A nanobody against a bacterial HPr domain

The target is a bacterial HPr domain-containing protein. Its binding site combines an exposed strand with a helical face of small alanines and acidic glutamates.

Target sequence: MVSQDILIINRLGLHARAAAQLVRLANEYPCDIRLAKDGQVKNAKSVMDVLMLGATKDTTLKVSADGEKEEEALEAIAALFGAYFNELE

Starting nanobody: QVQLVETGGGLVQPGGSLRLSCTASGFTFSDSAMHWVRQAPGKGLEWLSGIRGNADSAFYADSVKGRFTISRDNAKNTLYLQMNSLQPDDTAVYFCAKTEYEGTIVRGMYWGQGTQVTVSS

Predicted starting complex, target first:
């Protein structure tokens, strides 16, 4: 299992479009992928779970991956956050 | 300080190929995962591909899987992107990128000035 703390930098945070992109990327990997915020832990492969997290800009989120290709999955997800979920901000 | 310089862009016809290069300095290249991202006109950044520091594994967005190949030469501090079967929708500025840290927290990415790829008949 690997994990990484990631600052949410896009203006709208994990809103519907960003959540859909995250879930699509997470489902490309066989490992178990989780998001943790304020003691809540959600499945990164479920769009409803991601939306229920309510994560906004300037929130620090812990992303974890456990299983096959766990390091690749975590690095790809970190890159998606760093690229603002394909948004300009 | 981190410096990333992308080269190899240009004009190519649909179905063509290009190879992009990125020269890196200011950090231990072999310890860092590296990525390619692109920005099409009027759109946000799109993550395309990543490769681990020891080059033992590469990973791709669905939109480029099978057409693009990421690679690295750690002796030359250089990252590559081989792009095949290019289509007009691949027209963008292409950036090589590395994760930006503040302590142990990922805060974003470093990227260079980018290199323009234009796919047009």
């Amino acid at each position: 299992m690997v994990s990484q703390d990631i600052l949410i930098i896009n203006r709208l945070g994990l809103h519907a479009r960003a959540a859909a992109q995250l879930v699509r990327l997470a489902n490309e990997y066989p490992c178990d992928i989780r998001l943790a915020k304020d003691g809540q832990v959600k499945n990164a492969k479920s769009v409803m779970d991601v939306l229920m997290l309510g994560a906004t800009k300037d929130t620090t989120l812990k992303v974890s991956a456990d299983g096959e290709k766990e390091e690749e999955a975590l690095e790809a997800i970190a890159a998606l956050f760093g690229a603002y979920f394909n948004e300009l901000e | 300080q981190v410096q990333l310089v992308e080269t190899g862009g240009g004009l190519v016809q649909p179905g063509g190929s290009l190879r992009l290069s990125c020269t890196a300095s200011g950090f231990t290249f072999s310890d860092s995962a590296m990525h390619w991202v692109r920005q099409a006109p009027g759109k946000g950044l799109e993550w395309l591909s990543g490769i681990r520091g020891n080059a033992d594994s590469a990973f791709y967005a669905d939109s480029v899987k099978g057409r693009f190949t990421i690679s690295r030469d750690n002796a030359k501090n250089t990252l590559y992107l081989q792009m095949n079967s290019l289509q007009p929708d691949d027209t963008a500025v292409y950036f090589c990128a590395k994760t930006e840290y503040e302590g142990t927290i990922v805060r974003g990415m470093y990227w260079g000035q980018g290199t323009q790829v234009t796919v047009s008949s």

Every structure and binding outcome here is a prediction, with no measurement behind it. Numbering runs sequentially along each chain, without an antibody scheme.

In the starting design, the current lead, the nanobody's CDR3 loop follows the strand, where its Val106 forms backbone hydrogen bonds with target Asp5 and Leu7. CDR1, CDR2 and framework residues cover the helical face.

Asparagine in place of Thr99, with serine in place of Glu102, is predicted to be deleterious. Neither original CDR3 residue touches the target steadily, and the variant cannot be placed reliably, so contacts do not explain the loss.

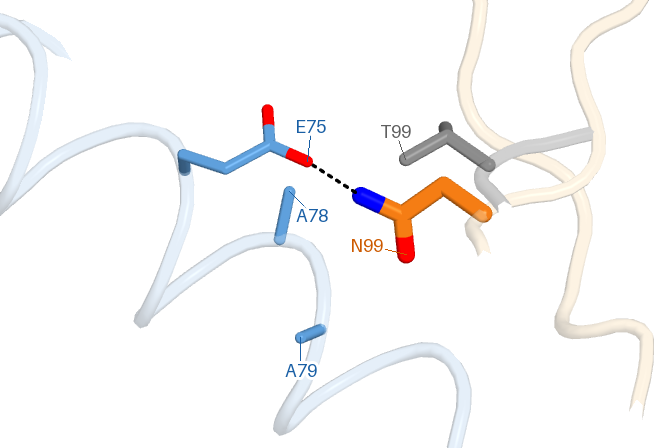
Asparagine (orange) in place of Thr99 (gray), with target Glu75, Ala78 and Ala79 (blue). Only one of the repeated predictions is pictured each time, with dashes for its possible hydrogen bonds; the text follows the consensus of the predictions, so the two can differ.

With threonine in place of Ser57, serine in place of Tyr101, arginine in place of Thr104 and isoleucine in place of Arg107, computed binding goes down. In the lead, Ser57 hydrogen-bonds to target Glu72, while the other three meet the strand. The new arrangement is uncertain, and no single substitution can be blamed.

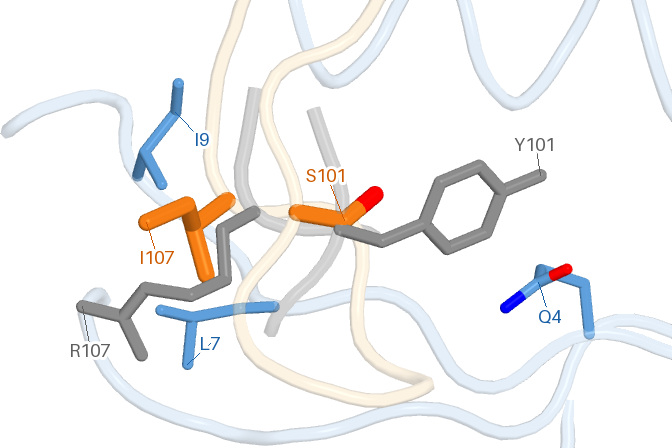
Isoleucine at 107 and serine at 101, with target Gln4, Leu7 and Ile9.

Isoleucine in place of Arg107 and aspartate in place of Met109 make predicted binding much weaker. Met109 normally rests on target Ala79 and Gly82, which offer nothing to offset a buried charge. That may be the problem, though no dependable structure confirms it.

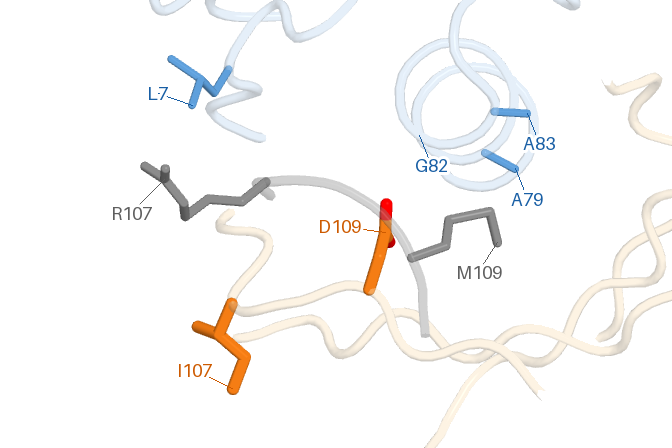
Aspartate at 109 and isoleucine at 107, overlaid on the lead's pose, with target Leu7, Ala79 and Gly82.

Asparagine in place of Tyr101, tyrosines in place of Thr104 and Ile105, and threonine in place of Met109 are predicted to be strongly deleterious. The new contacts are unresolved. Tyrosine may crowd target residues 5 to 7, where Ile105 sits, and threonine may fall short of methionine's patch.

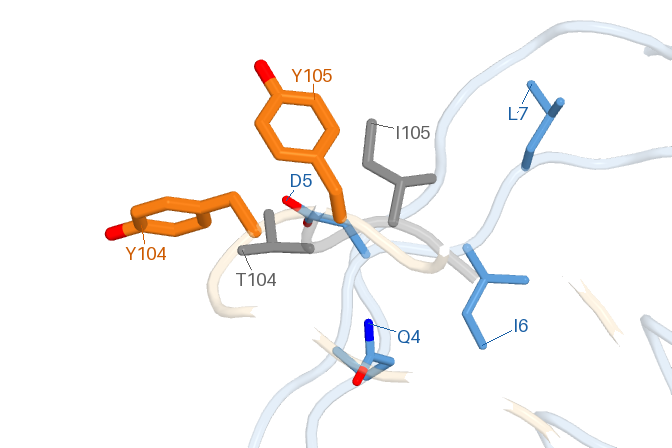
Tyrosines at 104 and 105, overlaid on the lead's pose, with target Gln4 through Leu7.

With lysine in place of Arg107 and tyrosine in place of Gly108, computed binding drops sharply. Arg107 lies against target Leu7, and Gly108 grazes target Ile9 and Gly82. No clear pose emerges, but lysine keeps the charge, making the large ring at a glycine position the likelier cause.

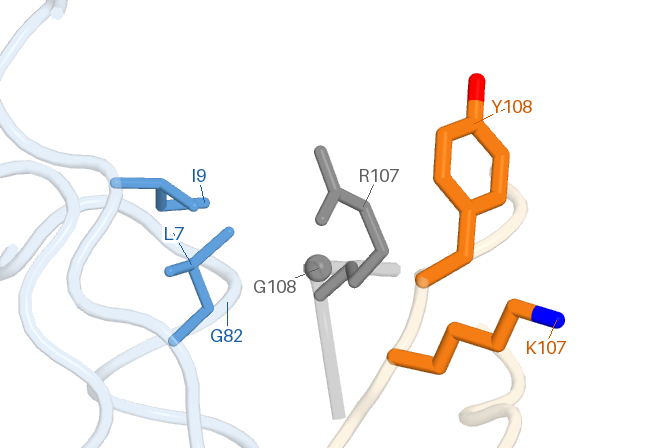
Lysine at 107 and tyrosine at 108, overlaid on the lead's pose, with target Leu7, Ile9 and Gly82.

Arginine in place of Tyr101, again with tyrosine in place of Gly108, gives far weaker predicted binding. Tyr101 only brushes target Gln4. This complex is also uncertain, but the shared tyrosine suggests that position 108 has little room.

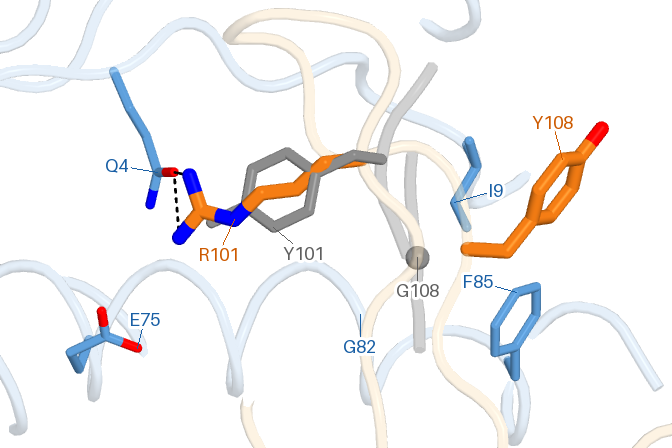
Arginine at 101 and tyrosine at 108, with target Gln4, Ile9 and Gly82.

Histidine in place of Ile105 and leucine in place of Val106 lower computed binding. Both originals lie along the target strand and branch close to the backbone, a shape that favors strand pairing. Losing that shape may loosen the pairing, although the variant's geometry is unclear.

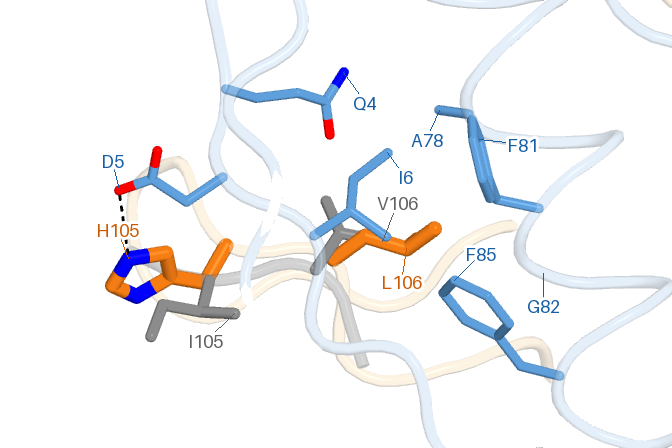
Histidine at 105 and leucine at 106, with target Gln4, Asp5 and Ile6.

In CDR2, glutamate in place of Arg52 and methionine in place of Phe59 are predicted to be deleterious. Arg52 forms a salt bridge with target Glu71, and Phe59 covers target Glu72, Glu75 and Ala76. Charge repulsion and the missing ring are both plausible causes, with no settled pose to distinguish them.

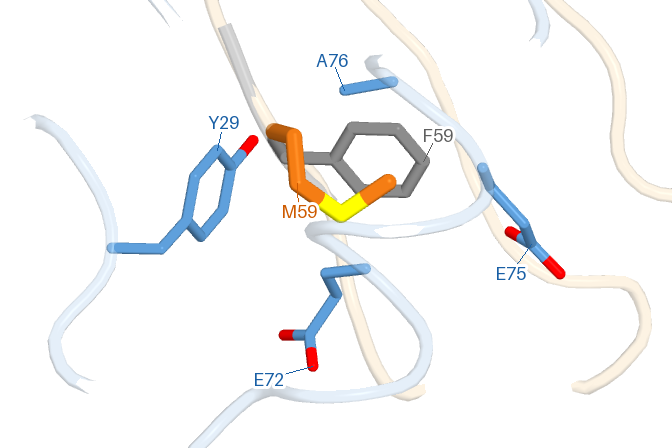
Methionine at 59, overlaid on the lead's pose, with target Glu72, Glu75 and Ala76.

Valine in place of Ile105 and threonine in place of Gly108 send computed binding far down. Valine trims a side chain lying on the target strand, while threonine adds bulk and restricts the backbone. The resulting contacts cannot be assigned, but the loss fits a need for glycine at 108.

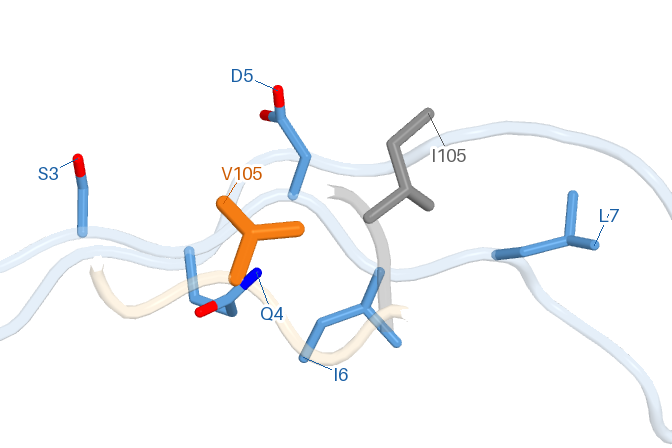
Valine at 105, overlaid on the lead's pose, with target Ser3 through Leu7.

Lysine in place of Phe59 and isoleucine in place of Met109 are predicted to be highly deleterious. Both originals lie on the target's helical face. The variant has no reliable placement, but a flexible, charged chain and a shorter, branched one may cover that surface poorly.

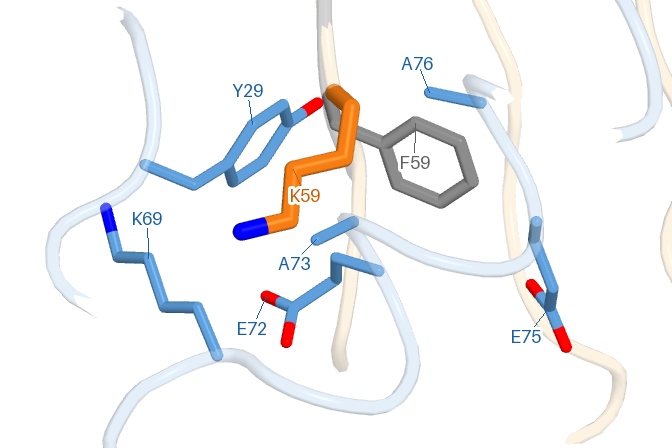
Lysine at 59, overlaid on the lead's pose, with target Glu72, Glu75 and Ala76.

With histidine in place of Arg52 and threonine in place of Gly108, predicted binding is weaker. The placement is doubtful, but a shorter, mostly neutral histidine probably forfeits the salt bridge to target Glu71, and the glycine is again missing.

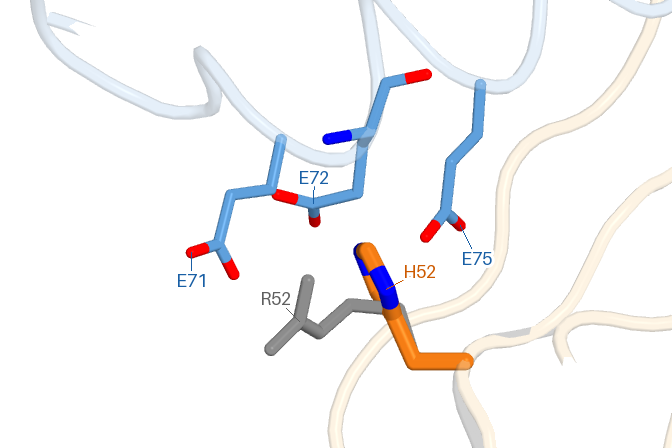
Histidine at 52, overlaid on the lead's pose, with target Glu71, Glu72 and Glu75.

Asparagine in place of Phe59 and tyrosine in place of Arg107 bring computed binding down steeply. Small, polar asparagine probably cannot match the ring's broad contact with the helix, and tyrosine may sit awkwardly against target Leu7. The model is too uncertain to check either idea.

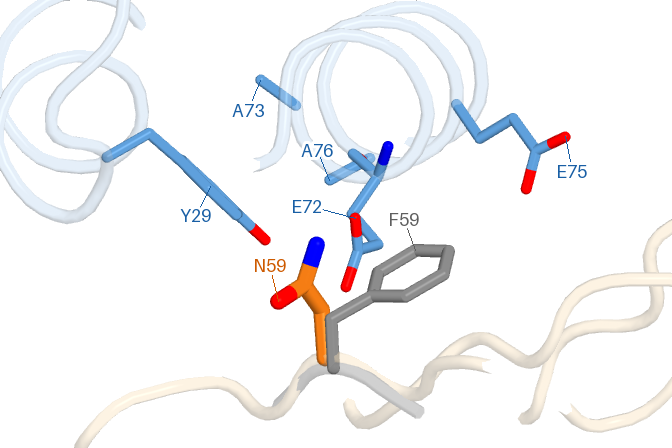
Asparagine at 59, overlaid on the lead's pose, with target Glu72, Glu75 and Ala76.

Glycine in place of Ser57, isoleucine in place of Phe59, and valines in place of Thr104 and Met109 leave predicted binding far weaker. The hydroxyl near target Glu72 disappears, and two other side chains on the helix shrink. Reduced coverage is a reasonable guess, though the new contacts are unknown.

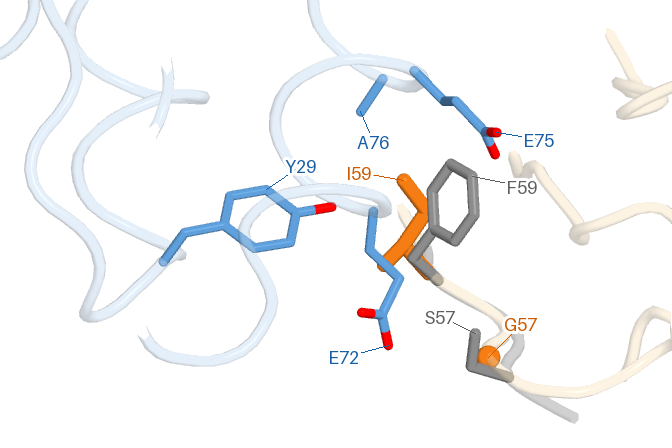
Isoleucine at 59 and glycine at 57, overlaid on the lead's pose, with target Glu72, Glu75 and Ala76.

With leucine in place of Phe59 and tyrosine in place of Ile105, computed binding falls a long way, and no convincing complex forms. Leucine is hydrophobic but lacks the flat ring that rests on the helix, while tyrosine may be too bulky for the strand. Either could be responsible.

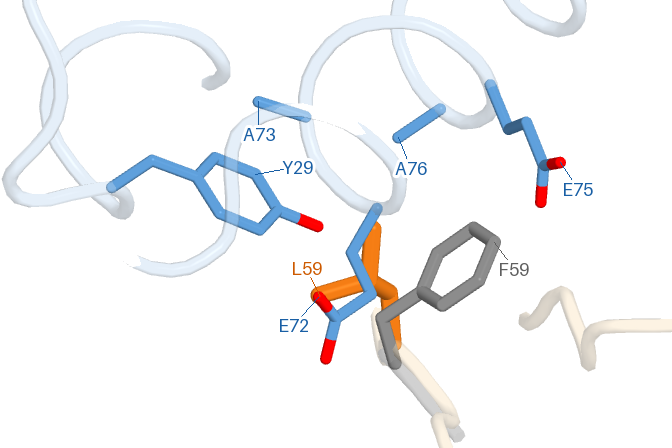
Leucine at 59, overlaid on the lead's pose, with target Glu72, Glu75 and Ala76.

Glycine in place of Ala58, leucine in place of Thr99, asparagine in place of Thr104 and valine in place of Arg107 are predicted to be beneficial, and this variant becomes the current lead. Leu99 reaches target Ala78, where threonine had no steady partner. Asn104 keeps the backbone hydrogen bond to target Gln4, Val107 still meets target Leu7, and position 58 makes no lasting contact. The added hydrophobic contact is a plausible explanation, but no variant isolates it.

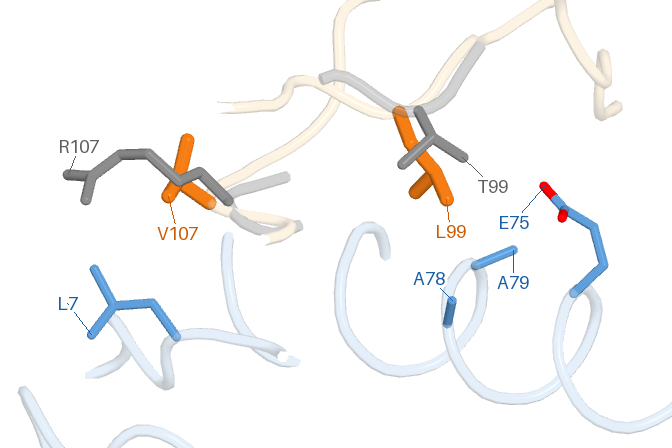
Valine at 107 and leucine at 99, with target Leu7, Glu75, Ala78 and Ala79.

Histidine in place of Ser32 and valine in place of Tyr101 make predicted binding much stronger, and both join the current lead. Neither new residue touches the target steadily, so the faint contact with target Gln4 goes. Elsewhere, binder Glu46 settles against target Asn86, and binder Asp62 stops pressing on the like-charged target Glu28. These shifts may help, but do not clearly explain so large a gain.

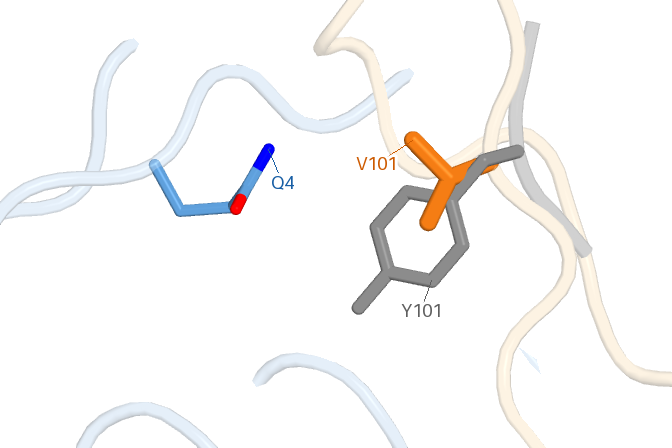
Valine at 101, with target Gln4.

With alanine in place of Glu100 and valine in place of Ile105, computed binding goes up, and both are carried forward. Position 100 has no steady contact before or after, and Val105 covers target Asp5, Ile6 and Leu7 just as isoleucine does. Removing a negative charge may suit this acidic site, though the contacts reveal no cause.

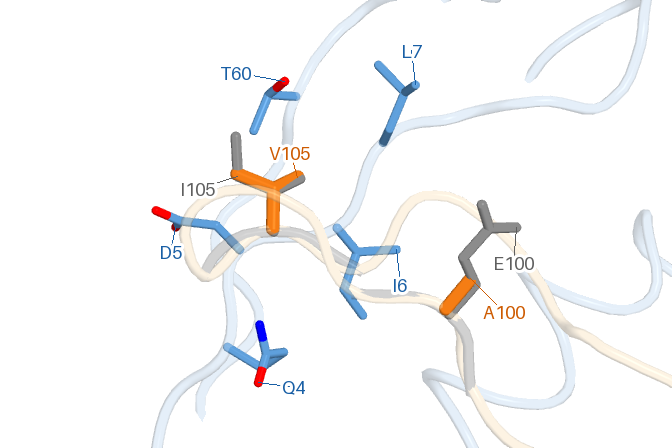
Valine at 105 and alanine at 100, with target Gln4 through Leu7 and Thr60.

Valine in place of Leu99 and threonine in place of Val105 are predicted to be deleterious, so the current lead stands. Val99 loses target Ala78 and only skims target Glu75, although binder Val106 now reaches that alanine. Thr105 keeps the same strand partners but is more polar. Either the shorter reach or the added hydroxyl could account for the loss.

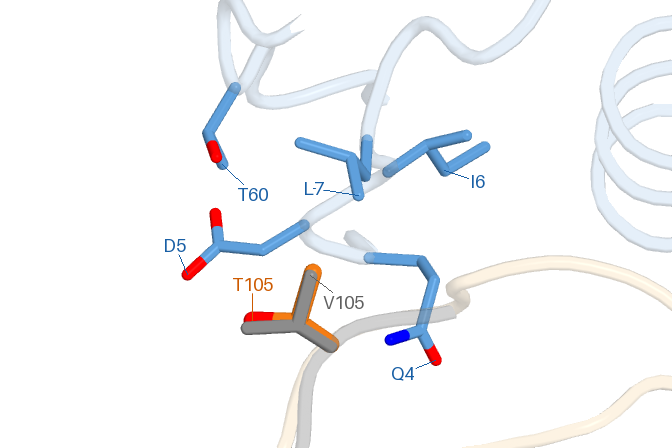
Threonine at 105, with target Gln4 through Leu7 and Thr60.

The best design overall carries His32, Gly58, Leu99, Ala100, Val101, Asn104, Val105 and Val107. Its predicted binding is far stronger than the starting design's, and its interface is modelled with confidence.

Final nanobody: QVQLVETGGGLVQPGGSLRLSCTASGFTFSDHAMHWVRQAPGKGLEWLSGIRGNADSGFYADSVKGRFTISRDNAKNTLYLQMNSLQPDDTAVYFCAKLAVEGNVVVGMYWGQGTQVTVSS

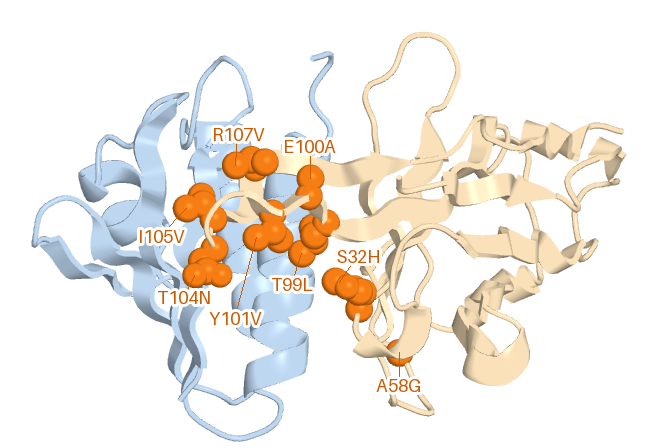
The final complex, with the target pale blue, the binder pale orange and the substituted side chains as orange spheres.

Along the target strand, the predictions favor backbone pairing supported by compact, branched hydrophobic residues, here valines at binder positions 105 to 107, followed by glycine at 108. On the helical face, they favor the binder's Arg52 opposite target Glu71, its Phe59 ring over target Glu72, Glu75 and Ala76, and longer hydrophobic side chains at 99 and 109 to reach target Ala78, Ala79 and Gly82. Because substitutions come in groups, these preferences are inferences. They suggest avoiding rings at 105, added bulk at 108, short or charged residues at 109, and the loss of either the positive charge at 52 or the aromatic ring at 59.